# Nanobody substitutions at an SH3 domain-binding glutamic acid-rich-like protein

The target is an SH3 domain-binding glutamic acid-rich-like protein from Sedentaria.

Target sequence: MVIKVYVSLVSGNVLMKVKQEHIRRILDVKKIPYEEIDLASPMCKEEKKFMQEKLKMAEEDLPALPPQIFKDKEHRGDYDGFFHALEAEELYSYLDIDVPKHEVEYIRKLESHRA

Starting nanobody, numbered sequentially along the chain: QVQLVESGGGLVQPGGSLRLSCAASGFPLSSNFMSWVRQAPGEGFEWVSSIFRSGLILDGDSAKGRFTTSRDDAKNTLYLQMSNLQPEDTGVYYCATDDSSSGSGGKESWGQGTQVTVSS

Computed backbone of the complex, before any changes:
């Protein structure tokens, strides 16, 4: 199973770049494996079409903008959802993945110190 | 009614320092991420740094080692302490954010900008 982050690396929208960097930094720090799909790359035409169909990006008032997060082919959310999940300490359930081993071992150590 | 007002820009010599301020109104500054962004004459916007609700700071390449971002929640103000300024740091500096709570990328809010000029 693979986490995919759909991004735009050539976007002129600087706040989009900030959001993309924040997601990348958090996933890297937590050692969550992921693939980054650059929607601006001509090599990603099929991935772009997939994302647009999945997110219903037709003529709606609220266009789905990068970054967008998927687990396999299931949409997990955008940066706002990621951000709120991170703040609520629910990131792993938001991504629908298991807690990594290094955090499981840390939690075990905390629980073993409870009297 | 979100408003962001930058100040503290000016003319400095190379190697000099400035502290920029961004006063926020209409929302608690700590409720969202905040960014410093700059634009040199005739160029696009460049990300300088960001501070997130948690206090995490991410710096762009131009800021690493020279600029320090902070916020004062009591004054609802964002700061950028710049040191060892060079001519390539010349530009208009903006603070910016968006409404991450909307779930759709939000509505961006930008200040008017404050001019920083580094020249001998």
């Amino acid at each position: 199973m693979v986490i995919k982050v759909y991004v735009s690396l050539v976007s002129g929208n600087v706040l989009m770049k900030v959001k993309q960097e924040h997601i990348r930094r958090i996933l890297d720090v937590k050692k969550i494996p992921y693939e980054e799909i650059d929607l601006a790359s001509p090599m990603c035409k099929e991935e772009k079409k997939f994302m647009q169909e999945k997110l219903k990006m037709a003529e709606e008032d609220l266009p789905a903008l990068p970054p967008q997060i998927f687990k396999d082919k299931e949409h997990r959310g955008d940066y706002d959802g990621f951000f709120h999940a991170l703040e609520a300490e629910e990131l792993y359930s938001y991504l629908d993945i298991d807690v990594p081993k290094h955090e499981v071992e840390y939690i075990r150590k905390l629980e073993s110190h409870r009297a | 009614q979100v408003q962001l007002v930058e100040s503290g820009g000016g003319l400095v010599q190379p190697g000099g320092s400035l502290r920029l301020s961004c006063a926020a109104s209409g929302f608690p500054l700590s409720s969202n991420f905040m960014s410093w962004v700059r634009q040199a004459p005739g160029e696009g916007f460049e990300w300088v740094s960001s501070i997130f609700r948690s206090g995490l700071i991410l710096d762009g390449d131009s800021a690493k080692g020279r600029f320090t971002t902070s916020r004062d929640d009591a004054k609802n103000t964002l700061y950028l302490q710049m040191s060892n300024l060079q001519p390539e740091d010349t530009g208009v500096y903006y603070c910016a954010t968006d409404d991450s709570s909307s779930g759709s990328g939000g509505k961006e809010s930008w200040g008017q900008g404050t001019q920083v000029t580094v020249s001998s």

All structures and binding effects here are computed predictions that still need testing by experiment.

## 1. S104D

Ser104, in the nanobody's CDR3, grazes the target's Pro63 and Asp78. With S104D, predicted affinity falls, so the starting design remains the parent sequence. The variant cannot be placed reliably; in this loop arrangement, a carboxylate may sit too near Asp78.

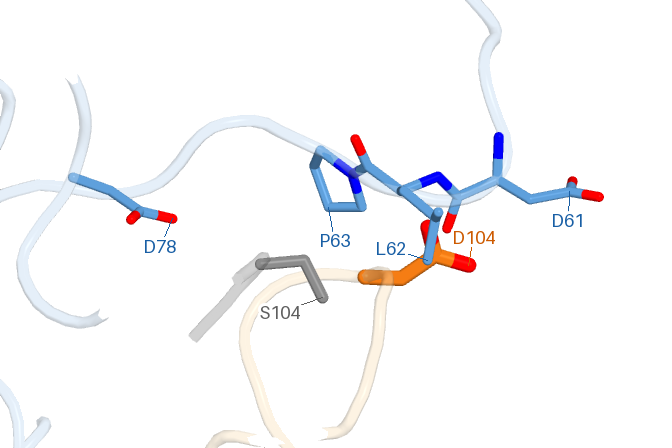
S104D on the parent pose near target Pro63 and Asp78, with the old side chain gray, the new one orange and target residues blue. The close-ups each come from a single predicted structure, whose polar contacts are dashed; the discussion ignores those that don't recur across predictions.

## 2. L56P/S102E

Leu56 in CDR2 brushes target His22 and Ile26, while Ser102 in CDR3 has no lasting contact. Together the substitutions decrease predicted affinity and leave the binding mode uncertain. Proline may distort CDR2, but its effect cannot be separated from the glutamate's.

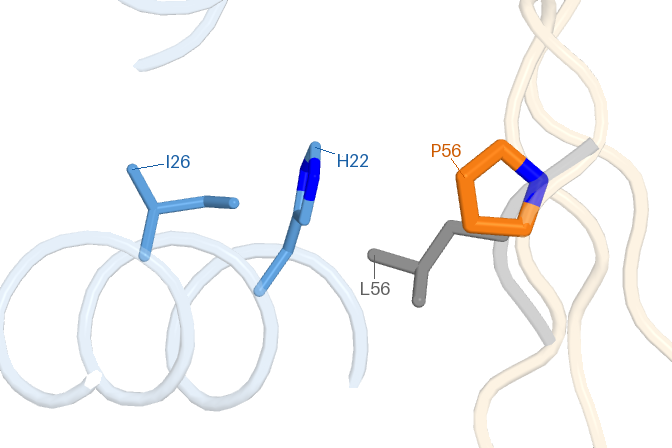
L56P on the parent pose, with target His22 and Ile26.

## 3. R53W

Arg53 in CDR2 lies against Phe83 and Glu87 on a target helix. Predicted affinity falls sharply with tryptophan, and no dependable pose emerges. A broad, rigid indole probably fits poorly where the flexible arginine could adapt.

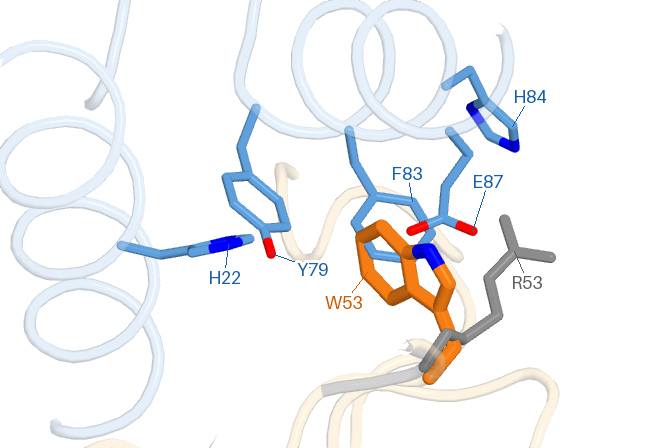
R53W on the parent pose, with target Phe83 and Glu87.

## 4. G103Y

Gly103 in CDR3 makes glancing contact with target Asp78 and Asp80. Tyrosine here decreases predicted affinity. The complex is poorly defined, perhaps because the loop needs glycine's backbone freedom or lacks room for a ring.

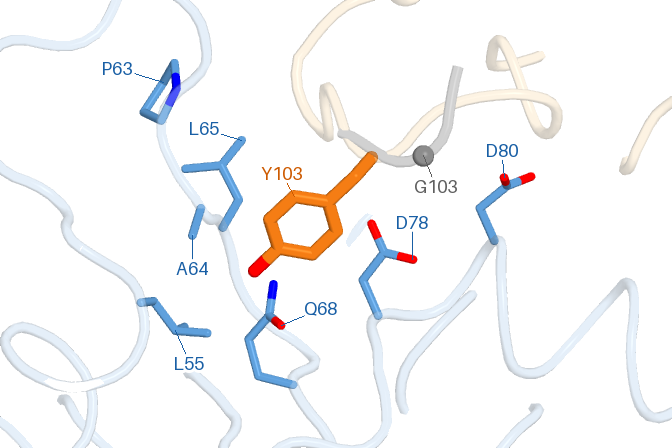
G103Y on the parent pose, with target Pro63, Asp78 and Asp80.

## 5. S100D/S101D

Both CDR3 serines lightly touch target His84, and Ser100 also reaches Tyr79 and Asp80. The pair causes a large decrease in predicted affinity, with no convincing docked arrangement. Two new carboxylates near the target's Asp80 could be repelled, though neither is tested alone.

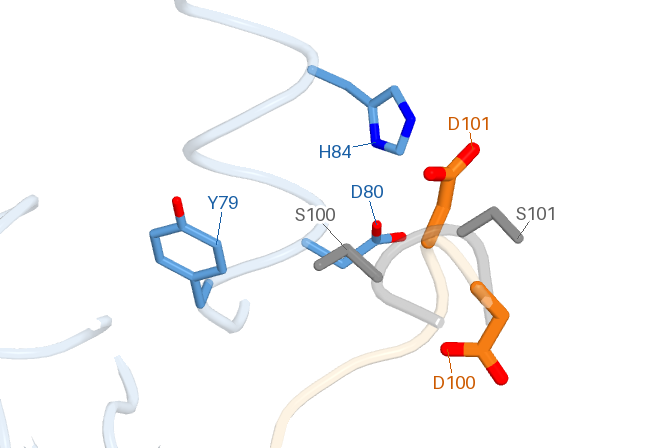
S100D/S101D on the parent pose, with target Tyr79, Asp80 and His84.

## 6. S50W

Ser50 in CDR2 sits against Val18 on a target helix. When it becomes tryptophan, predicted affinity falls and the nanobody's placement is uncertain. A site where even serine reaches the target probably has little space to fill.

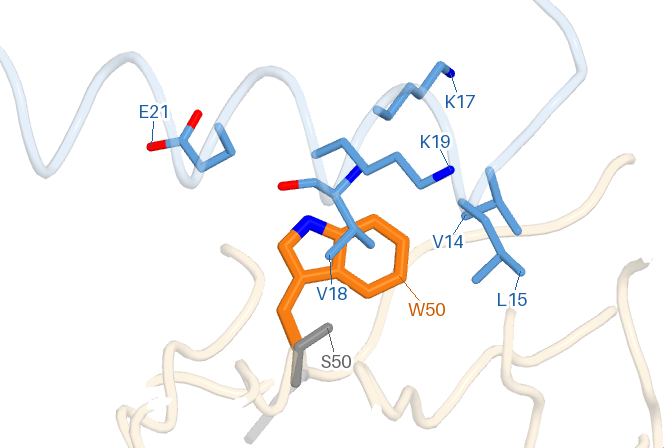
S50W on the parent pose, with target Val14, Val18 and Glu21.

## 7. S102K

This substitution alters only Ser102, which has no regular partner on the target. Predicted affinity decreases. No trustworthy pose is available, and the parent's contacts do not explain the loss.

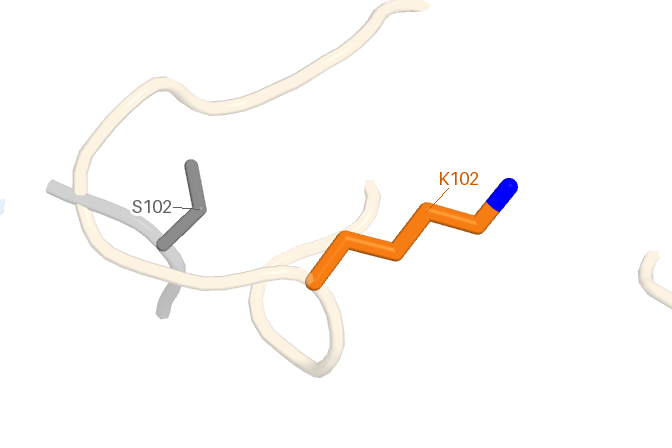
S102K on the parent pose, with no target residue near enough to draw.

## 8. S35K/S50K

Ser35 in CDR1 skims target Leu15 and Val18, and Ser50 rests on Val18. With both lysines, predicted affinity falls and the pose is unresolved. Long, charged side chains would be costly to bury against these hydrophobic residues, although either substitution could be responsible.

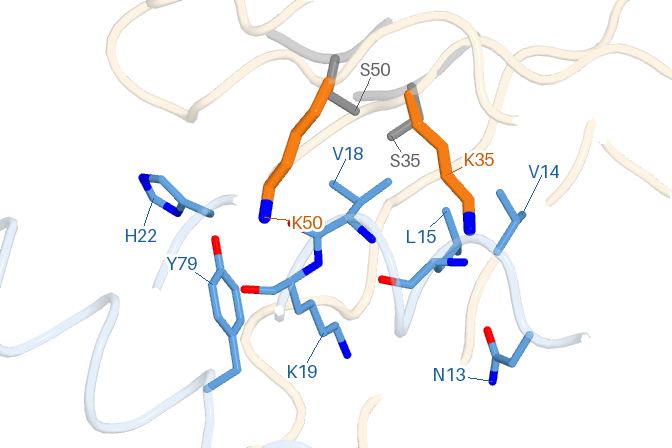
S35K/S50K on the parent pose, with target Leu15, Val18 and Lys19.

## 9. S100K/S101E

These are again the serines at the edge of the target's Tyr79, Asp80 and His84 patch. Predicted affinity decreases, without a well-defined complex. Since an acidic pair and a mixed pair both lose ground, this stretch may prefer small, neutral side chains.

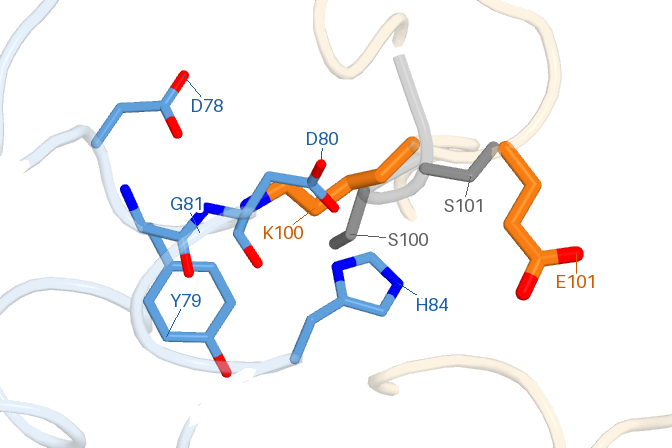
S100K/S101E on the parent pose, with target Tyr79, Asp80 and His84.

## 10. S104T

Threonine adds a methyl group to Ser104, which only just reaches target Pro63 and Asp78. Predicted affinity falls, and the variant has no secure placement. Branching might disturb the loop, but such faint contacts offer no clear explanation.

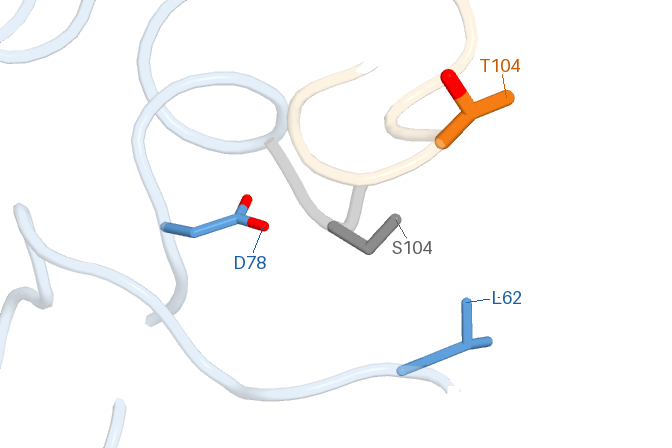
S104T on the parent pose, with target Leu62 and Asp78.

## 11. F52M/G105M

Phe52 in CDR2 presses against target Val18 and His22, while Gly105 in CDR3 grazes Asp78. The two methionines decrease predicted affinity and leave the docking ambiguous. Losing a flat aromatic surface, losing glycine's flexibility, or both could account for this.

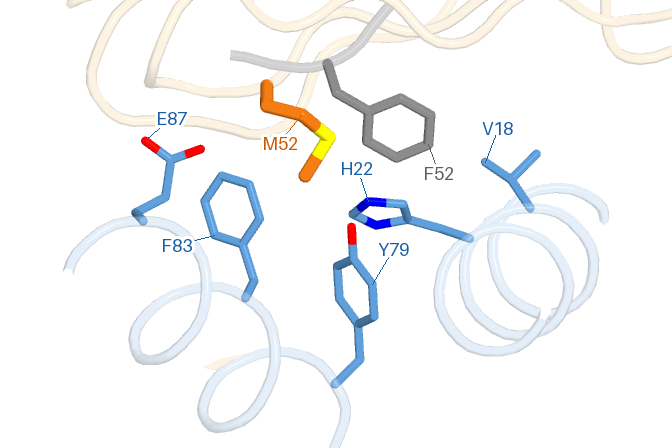
F52M with target Val18, His22 and Tyr79.

## 12. F33W/S102Y

Phe33 in CDR1 contacts target Val18, Lys19 and Tyr79, whereas Ser102 has no persistent contact. Predicted affinity rises, and this variant becomes the parent sequence.

Trp33 keeps those partners and adds target Leu15 and Phe83, so the larger ring bridges two helices. Tyr102 still has no stable partner. Elsewhere, nanobody Phe45 gains contact with target Val14 and Ser100 with Phe83, although nanobody Asp98 now lies near the like-charged Asp80. Broader hydrophobic packing by Trp33 is a plausible reason for the gain, but neither substitution is isolated.

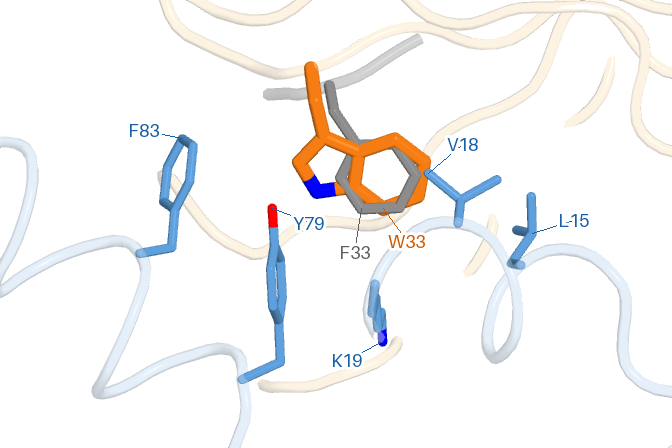
F33W with target Leu15, Val18, Lys19, Tyr79 and Phe83.

## 13. S104D

S104D returns in the new parent, where Ser104 makes no consistent contact with the target. This time predicted affinity increases, and the substitution is kept.

Asp104 forms a hydrogen bond involving the backbone with target Asp80, while nanobody Trp33 loses its contact with Lys19. The first variant had the opposite result with the same substitution, so the background matters. F33W/S102Y may have shifted CDR3 into a position that accommodates aspartate.

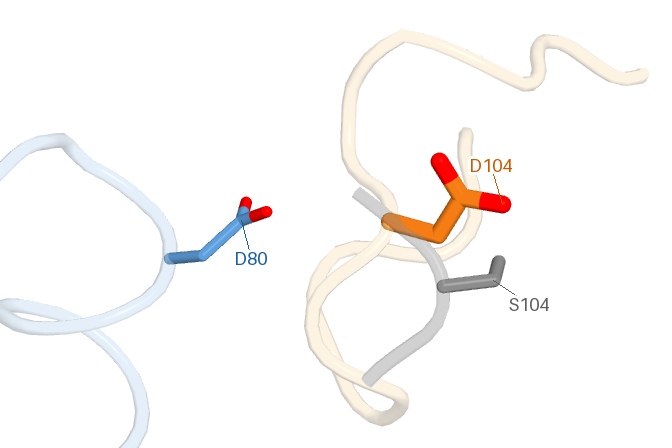
S104D with target Asp80.

## 14. D98W

Asp98 in CDR3 forms a salt bridge with target Lys19. Replacing it with tryptophan makes predicted affinity fall steeply, and no reliable pose remains. The substitution removes the lysine's charge partner and adds considerable bulk, both of which probably hurt.

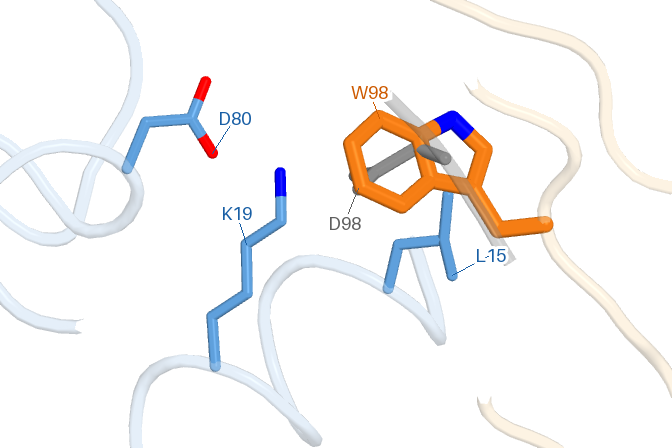
D98W with target Leu15, Lys19 and Asp80.

## 15. R53V

In the current parent, Arg53 lies against target Phe83 and Glu87 and forms a salt bridge with the latter. Predicted affinity rises with valine, which is carried forward.

Val53 keeps both packing contacts without the salt bridge, and nanobody Ser101 now reaches Phe83 too. A compact hydrophobic group may let the loops settle closer to this helix, with an exposed ion pair costing little to give up.

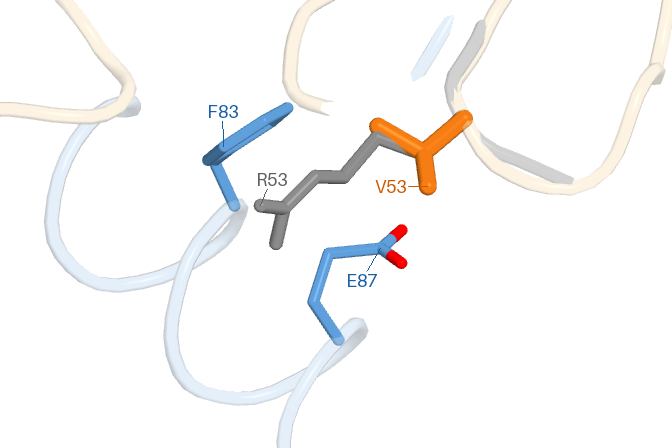
R53V with target Phe83 and Glu87.

## 16. Y102F/E108R

In CDR3, Tyr102 now brushes target His84, and Glu108 lies against Leu15. A large fall in predicted affinity follows, with the binding mode left undetermined. The charge reversal may be unfavorable on a target helix that carries Lys17 and Lys19, but the lost tyrosine hydroxyl could also contribute.

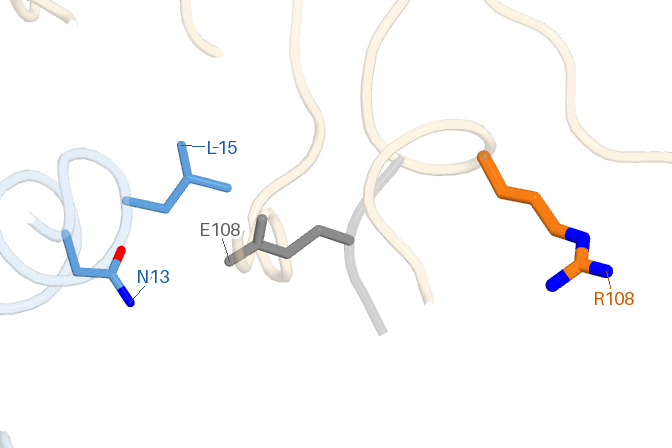
E108R on the parent pose, with target Asn13 and Leu15.

## 17. L56R/S101T

Leu56 now rests on target Arg25. Ser101 contacts Phe83 and makes a backbone hydrogen bond with His84. Predicted affinity decreases markedly, and the variant cannot be docked with confidence. Arg56 would bring positive charge beside the target's arginine, and threonine might crowd a close fit; their shares are unknown.

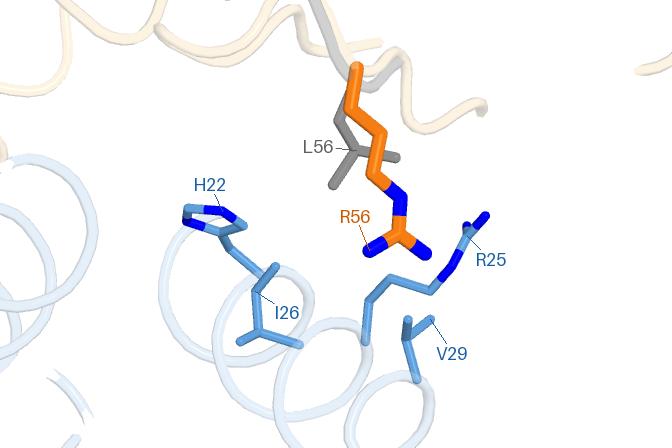
L56R on the parent pose, with target His22, Arg25 and Ile26.

## 18. V53Y

Val53 sits against target Phe83 and Glu87. With tyrosine in its place, predicted affinity falls, so valine stays. Tyr53 retains both contacts and adds a hydrogen bond to the backbone of target Leu86, so the contacts alone do not explain the loss. Taken with R53W, the result suggests that large aromatics suit this site poorly.

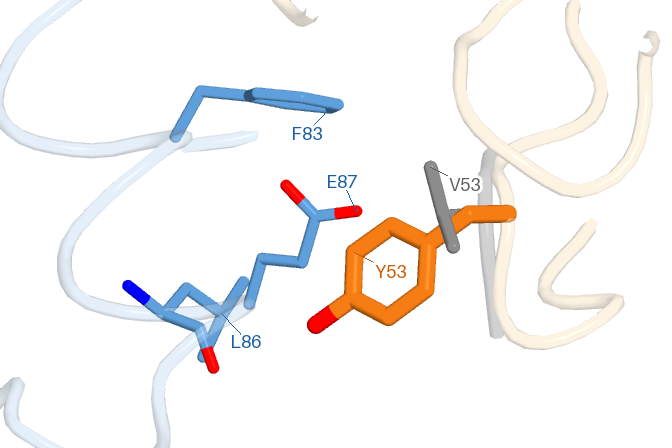
V53Y with target Phe83, Leu86 and Glu87.

## 19. F52L

Phe52 still lies across target Val18 and His22. Predicted affinity falls a long way with leucine, and the pose becomes uncertain. Hydrophobicity alone seems insufficient: the flat ring probably covers these residues better, consistent with the earlier decrease for F52M/G105M.

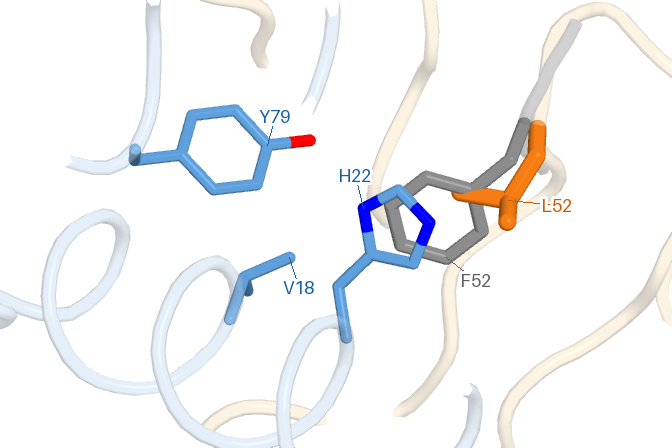
F52L with target Val18, His22 and Tyr79.

## What the target wants from a binder

The best design is variant 15, which carries F33W/R53V/S102Y/S104D. Its predicted affinity is far higher than the starting nanobody's, and its interface is modelled with moderate confidence.

Final sequence: QVQLVESGGGLVQPGGSLRLSCAASGFPLSSNWMSWVRQAPGEGFEWVSSIFVSGLILDGDSAKGRFTTSRDDAKNTLYLQMSNLQPEDTGVYYCATDDSSYGDGGKESWGQGTQVTVSS

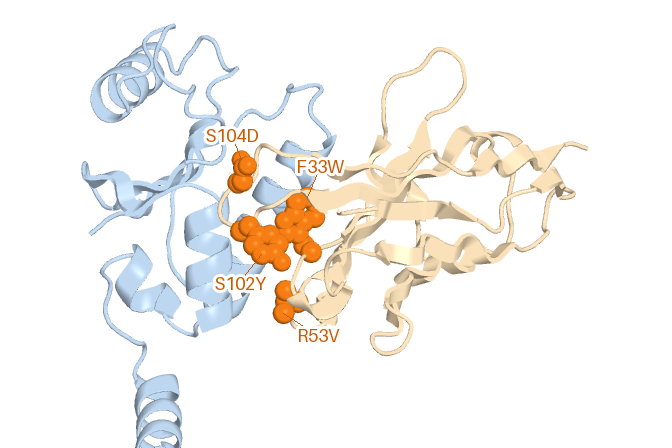
The final complex, with the target pale blue, the nanobody pale orange and side chains that differ from the start as orange spheres.

The predictions favor hydrophobic cover over the target's Val14, Leu15 and Val18, extending to Tyr79 and Phe83. Nanobody Trp33, introduced together with Tyr102, spans the two helices. Framework Val37, Phe45, Trp47 and Trp110 also cover the Val14 helix, although they are never varied. In CDR2, the preferred side chains are an aromatic Phe52 against target Val18 and His22 and a compact Val53 against Phe83 and Glu87, with Leu56 and Leu58 resting on Arg25.

CDR3 supplies the polar contacts. The models favor an acidic Asp98 opposite target Lys19 and small serines at 100 and 101, which hydrogen bond around target Asp80 and His84. Nanobody Asp104 and Gly105 add backbone hydrogen bonds with Asp80, but aspartate at 104 helps only once F33W/S102Y is present.

The predictions argue against bulk at nanobody positions 50, 98 and 103, large aromatics at 53, and loss of the ring at 52. Paired substitutions also caution against charges at 35, 50, 100 and 101, and against arginine at 56 or 108, though none of those effects is isolated.